This site on a bacterial pyridoxamine 5'-phosphate oxidase family protein poses a problem of mixed chemistry: hydrophobic side chains lie among histidines, charged groups and exposed backbone. A 64-residue minibinder must cover the nonpolar surface without stranding the polar groups. All structures and outcomes described here are computed, and none is a measurement.

Target sequence: MGATERPMRRKEYEVTDTAVIRHILGRATLCRVAMVDGSEPYLVTMNCGWDGEHLLLHGAIQGRKLDILHANPRVCVEVDEDVQLVFGATGEECTANYVTVIGTGTVSFVLDSSAKNRDLNVIIGQCHPGVPKEVFPDEALSRVVVLEVQFDHLSCKAKGTTPRP

Starting binder sequence: SELQRAIDAGDAEKIKEYLQKHPEDVTDKVIIAVFFALSERDDEEAILLKQVIFELRKEAEKNR

The two are predicted to dock like this:
């Protein structure tokens, strides 16, 4: 049983509506991607997008994270939003409001130029709303890697705020 | 141009410096060009500048 399958300790913070969770992923522009390099944890921050089914990532065509993912494509991804510190008169009244999504899944490398182009337009549009979709030259596509994460488990926790639909 | 040379070099600091002075130049084409140029880098400076550029554009639109 994976860590993400354990019951949440603070059940009052649990968000179970999968449509809400997917909308949170559709708003995220940064995520943290944890992976395993043999027995060593490794974590990177990445720009991201959401196509309705996969978390989309892109980056350099070489480097440690790609070597790790070729050997072991399992990842744990975290995103958060609406983080707000709340201050009260005492330490017990000081807290943080937040929404966080944690997912485990498997990375695949997007090799097809048409699929890479589609995914990059989603990532760009999520980071920069209003930028129109384009057909990128094959030369530009060849200089970046595009990755898709298929989640097999998602959990969401929200404290002190209602996740926006 | 100065901006195009910085983009061609993937020089995040020069791109940021130029666009801070000329936020009206943050067009759709510049956003896309910067995104590709900086996507060859995995460092925090490149990752965060791709996000900051959108804020520069929004700031320029408020000042019109």
């Amino acid at each position: 049983m994976g860590a993400t399958e354990r019951p949440m300790r603070r059940k009052e913070y649990e968000v179970t509506d999968t449509a809400v969770i997917r909308h949170i992923l559709g708003r995220a522009t940064l995520c943290r991607v944890a992976m395993v390099d043999g027995s060593e944890p490794y974590l990177v921050t990445m720009n991201c997008g959401w196509d309705g089914e996969h978390l989309l990532l892109h980056g350099a065509i070489q480097g440690r994270k790609l070597d790790i993912l070729h050997a072991n494509p399992r990842v744990c991804v975290e995103v958060d939003e609406d983080v707000q510190l709340v201050f009260g008169a005492t330490g017990e009244e000081c807290t943080a409001n937040y929404v966080t999504v944690i997912g485990t899944g498997t990375v695949s490398f997007v090799l097809d130029s048409s699929a890479k182009n589609r995914d990059l337009n989603v990532i760009i549009g999520q980071c920069h709303p209003g930028v129109p979709k384009e057909v990128f030259p094959d030369e530009a596509l060849s200089r970046v890697v595009v990755l898709e994460v298929q989640f097999d488990h998602l959990s969401c926790k929200a404290k002190g705020t209602t996740p926006r639909p | 141009s100065e901006l195009q040379r910085a983009i061609d070099a993937g020089d995040a600091e020069k791109i940021k410096e130029y666009l801070q002075k000329h936020p009206e130049d943050v067009t759709d084409k510049v956003i896309i060009a910067v995104f590709f140029a900086l996507s060859e880098r995995d460092d925090e400076e490149a990752i965060l500048l791709k996000q900051v550029i959108f804020e520069l554009r929004k700031e320029a639109e408020k000042n019109r």

The binder initially meets the target through helix 3, helix 4 and the loop between them. Each variant is made from, and compared with, the baseline, meaning the best design so far. Target residues are marked as such, and all others belong to the binder.

## Variant 1

With D28M, I31Q and I47Q in place, predicted binding is far weaker than for the baseline. Originally, D28 and I31 of helix 3 share target V131, while I47 of helix 4 rests on target T45. The variant cannot be positioned reliably, so its contacts are unknown. Replacing the isoleucines with polar amides may be costly, but no mutation is isolated.

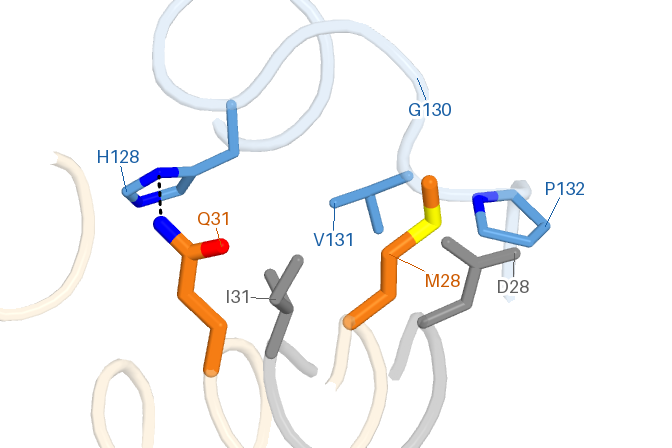
D28M and I31Q near target H128, V131 and P132, with old side chains gray, new ones orange and target residues blue. Dashes in these pictures mark polar contacts in a single prediction; only those that persist from model to model count as bonds in the text.

## Variant 2

For I31M, I32E and I47V together, the prediction is that binding deteriorates sharply. In the baseline, I32 of helix 3 lies against target V131, E134 and F136. A glutamate here could be poorly solvated and repelled by target E134, although this is conjecture for a triple mutant with no dependable binding geometry.

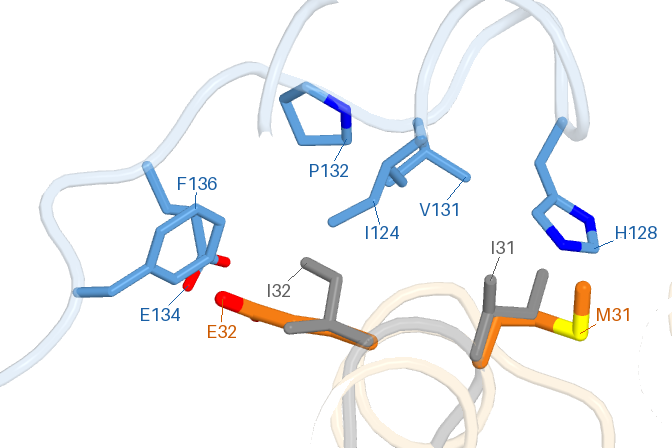
I32E and I31M, overlaid on the earlier design's pose, near target H128, V131, E134 and F136.

## Variant 3

The modelled interface after Q51V is plausibly more stable. Q51, in helix 4, hydrogen-bonds to target T29 and touches target L30. Valine gives up the bond but keeps the nonpolar contact, suggesting that a compact hydrophobic group suits the leucine better than a flexible amide does. Q51V enters the baseline.

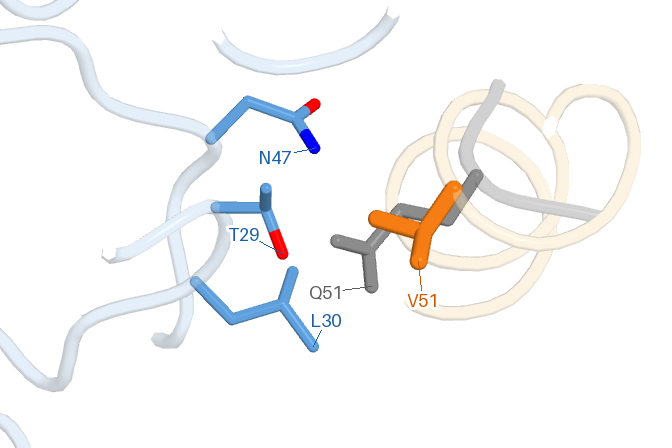
Q51V with target T29, L30 and N47.

## Variant 4

By the model's reckoning, the D28I, V51M, F54E variant is a much weaker binder than the baseline. I28 keeps target P132 but loses target V131, and M51 still meets target L30. In helix 4, F54 covers target H128 and P129, whereas E54 hydrogen-bonds to the histidine and leaves the proline. The E40 salt bridge to target R143 and the S39 hydrogen bond to target H58 also disappear, so the damage may be distributed.

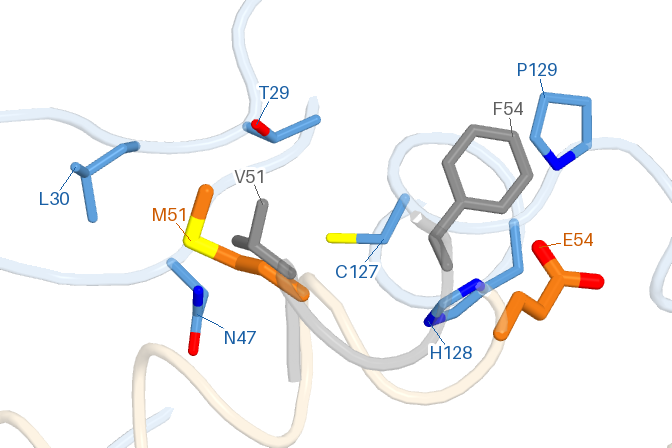
V51M and F54E with target T29, L30, H128 and P129.

## Variant 5

When introduced into this binder, L48F has essentially no effect on predicted binding. L48, in helix 4, contacts target L30, and the larger ring also reaches target T45. The added contact brings no evident benefit, and the baseline keeps leucine.

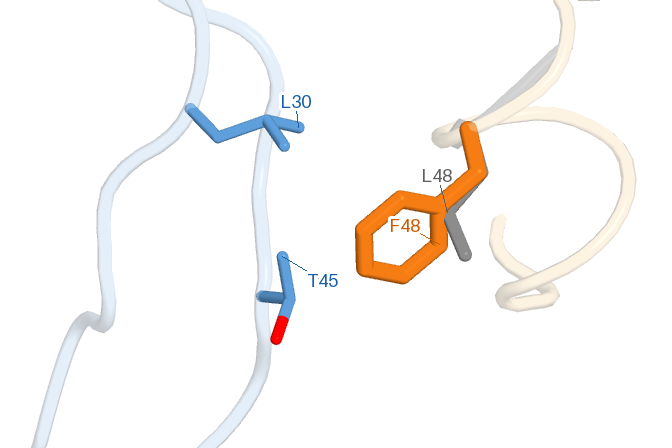
L48F with target L30 and T45.

## Variant 6

With D28N, I47P and K50T in place, predicted binding is stronger than for the baseline. N28 stays on target V131 and P132, now without a charge. P47 retains target T45 and M46 and the backbone hydrogen bond to target N47, and may stiffen the start of helix 4. T50, like the lysine, hydrogen-bonds to target N47, but it trades packing on target H58 for target C127 and H128. Hydrogen bonds from position 50 to target H128 and from D42 to target A60 are lost. The mutations cannot be credited separately, and all three are carried forward.

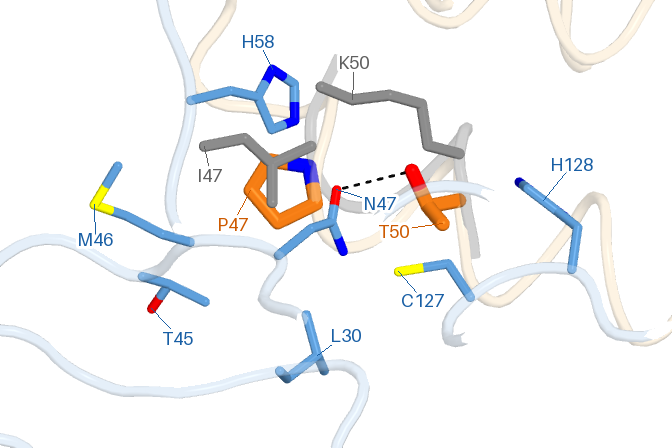
I47P and K50T with target T45, M46, N47, H58, C127 and H128.

## Variant 7

For F36A, the prediction is a large loss of binding. F36 projects from helix 3 into a hydrophobic patch formed by target L120, F136, A140 and V144. Alanine touches only target R143, so the likely cause is the nonpolar surface left uncovered.

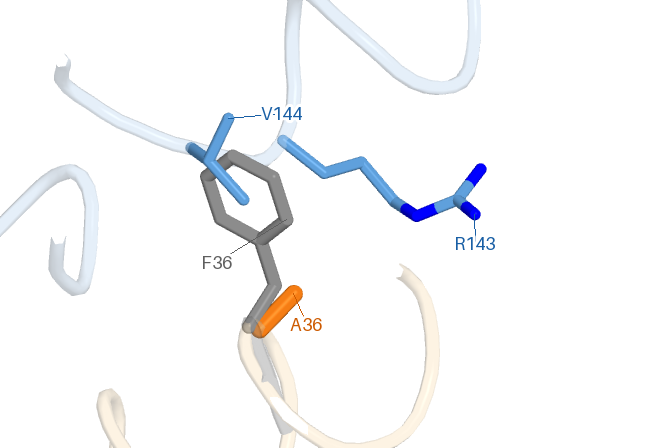
F36A, with the old binder overlaid on the new pose, beside target R143 and V144.

## Variant 8

The modelled interface after K14G is plausibly as stable as before. Neither residue at this helix 2 position makes lasting contact with the target. L48 slips from target L30 and F54 from target H128 at no apparent cost. The mutation is not retained.

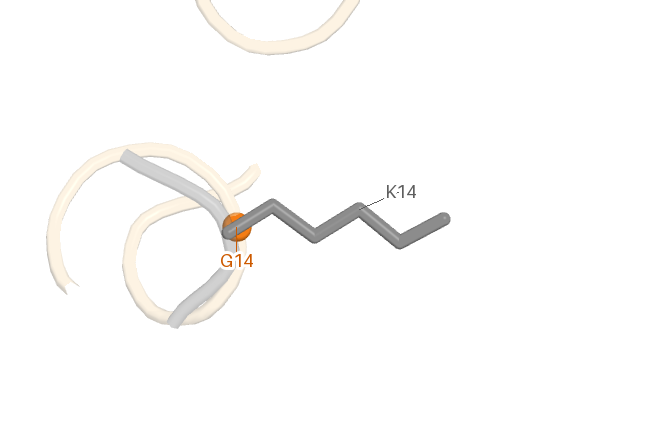
K14G, with no target residue close enough to be drawn.

## Variant 9

By the model's reckoning, the F35Y, E40K, D42E variant binds far more weakly than the baseline. F35, in helix 3, nestles among target H58, L120, I123 and I124; tyrosine loses target L120 and I123 and picks up target H128. E40K replaces the salt bridge to target R143 with a glancing contact between like charges. In the loop, D42E abandons the salt bridge to target K65 for the backbone of target R64. Any of these could contribute.

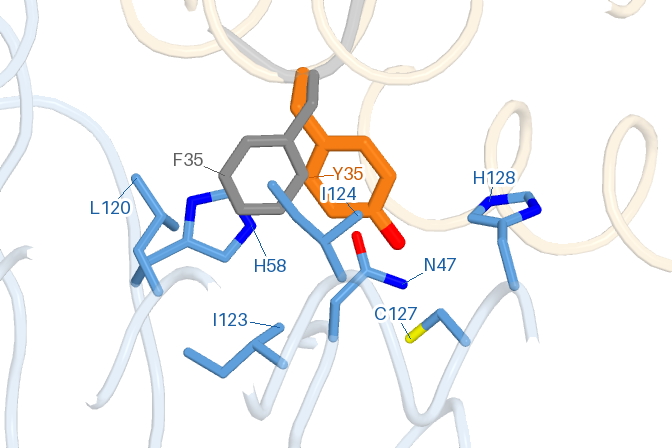
F35Y with target H58, L120, I123, I124 and H128.

## Variant 10

When introduced together, N28K, F36Y and T50I severely impair predicted binding. K28 leaves target V131 and hydrogen-bonds to the backbone of target G130. Y36 bonds to target A140 and R143 but no longer contacts target L120 or V144, and I50 lacks the hydroxyl to bond with target N47. The new polar contacts apparently fail to repay these losses, whose individual weights are unknown.

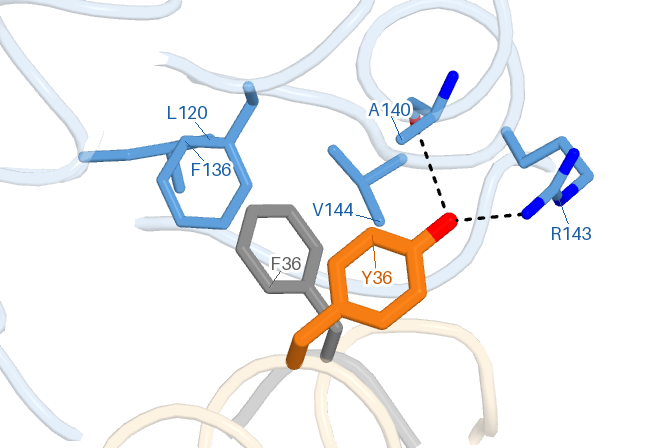
F36Y with target L120, F136, A140, R143 and V144.

## Variant 11

With P47V in place, predicted binding is weaker than for the baseline. Valine reproduces proline's contacts with target T45, M46 and N47. F54 loses target H128, but that is harmless in variant 8, so the contacts do not explain the result. Proline may instead help through backbone shape, since it fits the first turn of a helix well, while β-branched valine is a poor helix former.

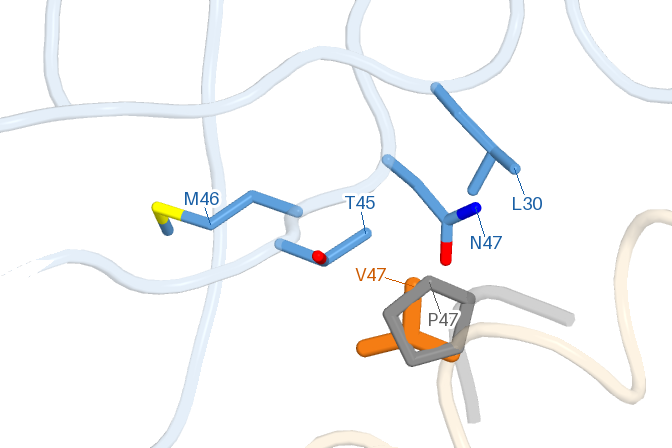
P47V with target L30, T45, M46 and N47.

## Variant 12

For I31Y, the prediction is that binding deteriorates. I31 spans target H128 and V131, whereas tyrosine leaves the valine for target I124. T50 and I53 both lose target H128, although R57 gains it. The bulky ring may disturb the way helices 3 and 4 jointly enclose this histidine.

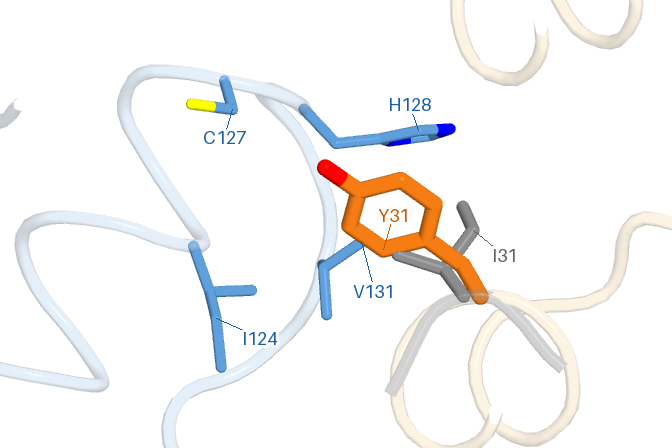
I31Y with target I124, C127, H128 and V131.

## Variant 13

The modelled interface after N28Q, I32V and D42N is plausibly much less stable. Q28 adds hydrogen bonds to target P132 and E134, while the shorter V32 exchanges target V131 and E134 for target F136. Neutral N42 loses the salt bridge to target K65, which D43 takes over. Given that compensation, the contacts offer no single clear cause.

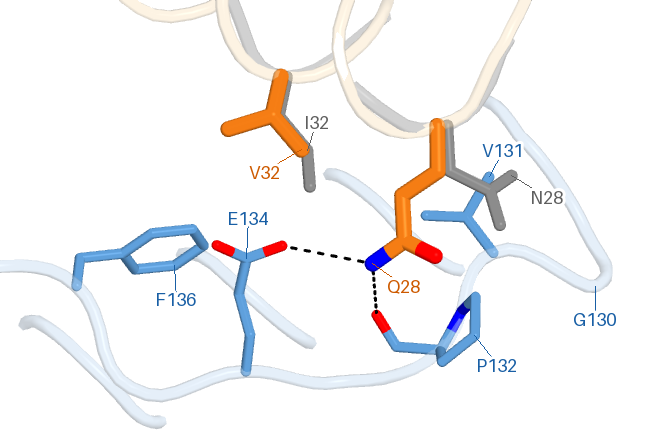
N28Q and I32V with target V131, P132, E134 and F136.

## Variant 14

By the model's reckoning, the F35L variant is a far weaker binder than the baseline. Leucine retains target H58 and I124 but falls short of target L120 and I123. Hydrophobicity alone thus seems insufficient here, and the pocket probably needs the reach and flat shape of the phenyl ring.

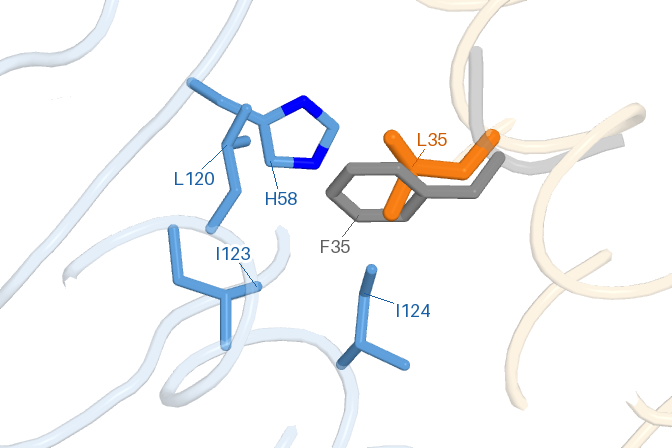
F35L with target H58, L120, I123 and I124.

## Variant 15

When introduced into the current baseline, L48F improves predicted binding. As in variant 5, the ring keeps target L30 and adds target T45, so these contacts do not explain the different outcome. The binder now carries N28, P47 and T50, and the neighboring proline may seat the ring more favorably. L48F is carried forward.

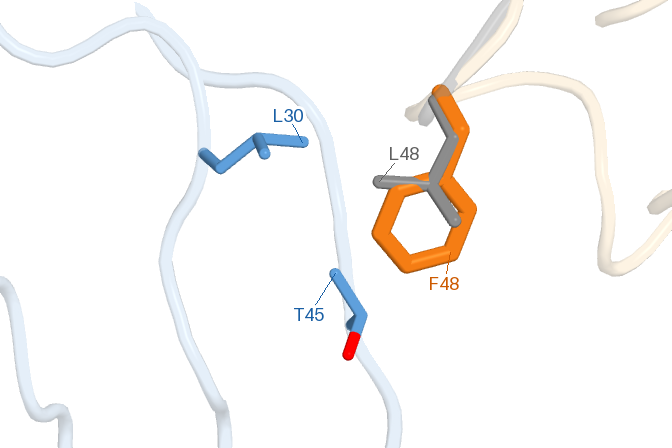
L48F beside target L30 and T45.

## Variant 16

With K14G in place, predicted binding is about the same as for the baseline. Position 14 again lies outside the interface, and the loss of contact between S39 and target V144 appears tolerable. The baseline keeps lysine.

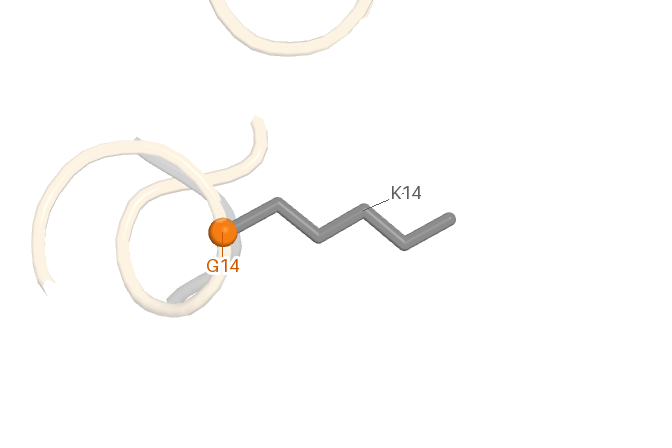
K14G, with no target residue within drawing range.

## Variant 17

For L19G, the prediction is a steep decline in binding. Neither residue at this helix 2 position engages the target, yet T50 and I53 lose their hold on target H128. L19 may support the binder's own fold, in which case flexible glycine, lacking a side chain, could loosen the helices that form the interface.

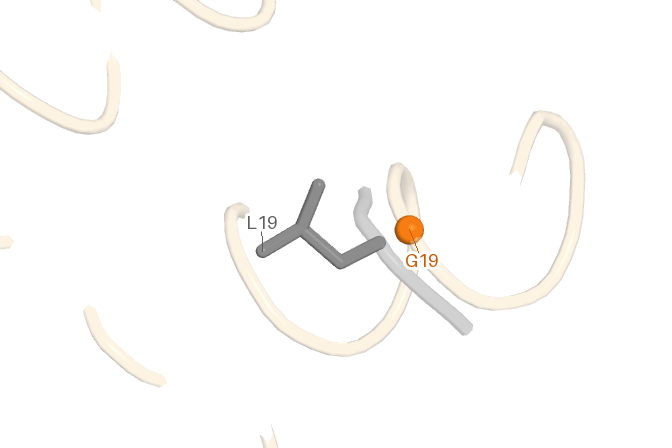
L19G, with no target residue near enough to be shown.

## Variant 18

The modelled interface after F35R is plausibly less stable. Arginine hydrogen-bonds to target N47, H58 and H128 and lies along target I124 and C127. Like leucine and tyrosine, however, it misses target L120 and I123. The decline is smaller than with leucine, perhaps because polar contacts at the rim partly offset the unfilled pocket.

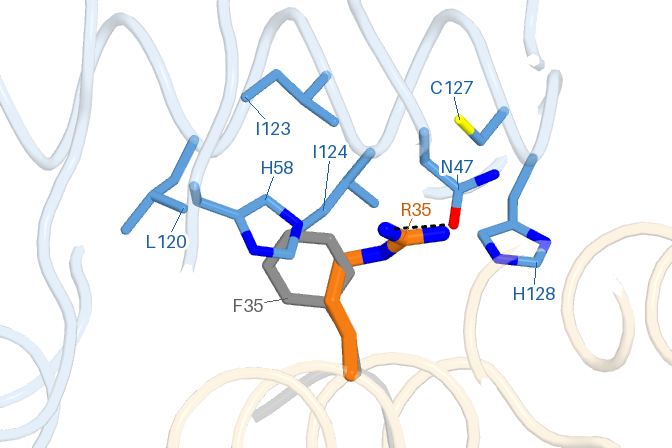
F35R with target N47, H58, L120, I123, I124, C127 and H128.

## Variant 19

By the model's reckoning, the Q20R variant binds about as well as the baseline. Neither side chain at this helix 2 position stays in touch with the target, so the added charge probably faces solvent. F54 again releases target H128 without evident penalty, and the mutation is not retained.

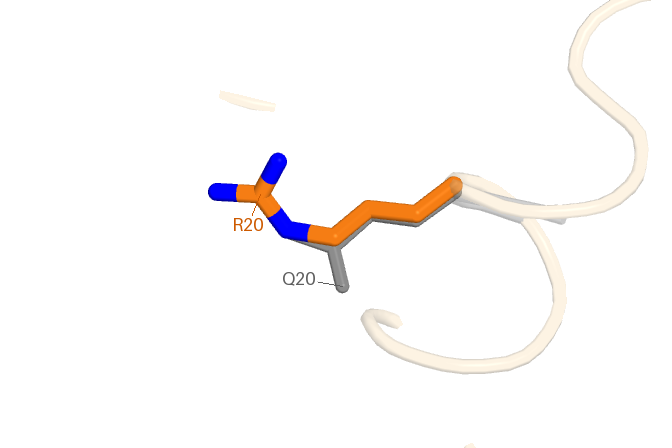
Q20R, with no target residue close enough to appear.

## Final design

The best design overall is variant 15, which combines D28N, I47P, L48F, K50T and Q51V. Its interface is modelled with confidence, and its predicted binding is far stronger than that of the starting binder.

Final binder sequence: SELQRAIDAGDAEKIKEYLQKHPEDVTNKVIIAVFFALSERDDEEAPFLTVVIFELRKEAEKNR

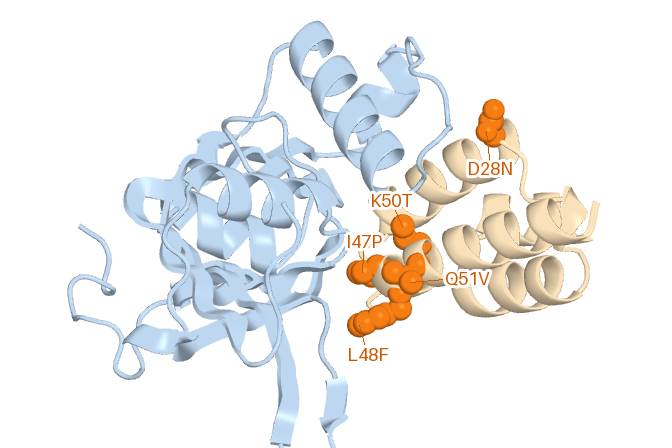
The whole final complex, with the target pale blue, the binder pale orange and side chains that differ from the start as orange spheres.

## What the target wants

The predictions favor a pair of phenylalanines on helix 3, with F35 reaching target L120, I123 and I124, and F36 covering target L120, F136, A140 and V144. Beside them, isoleucine is preferred to tyrosine at 31, against target H128 and V131.

On helix 4, they favor proline over valine at 47, a compact hydrophobe at 51 against target L30 and, in the later background, phenylalanine at 48 over target L30 and T45.

The best design also holds N28, I32 and F54 against target loop residues, hydrogen-bonds T50 to target N47 and S39 to target H58 and A60, and pairs E40 and D42 with target R143 and K65. None of these is tested alone, so their individual importance is less certain.

The predictions argue against shrinking either helix 3 ring, exchanging hydrophobic packing there for extra hydrogen bonds, or placing glycine at 19, even though that position lies outside the interface.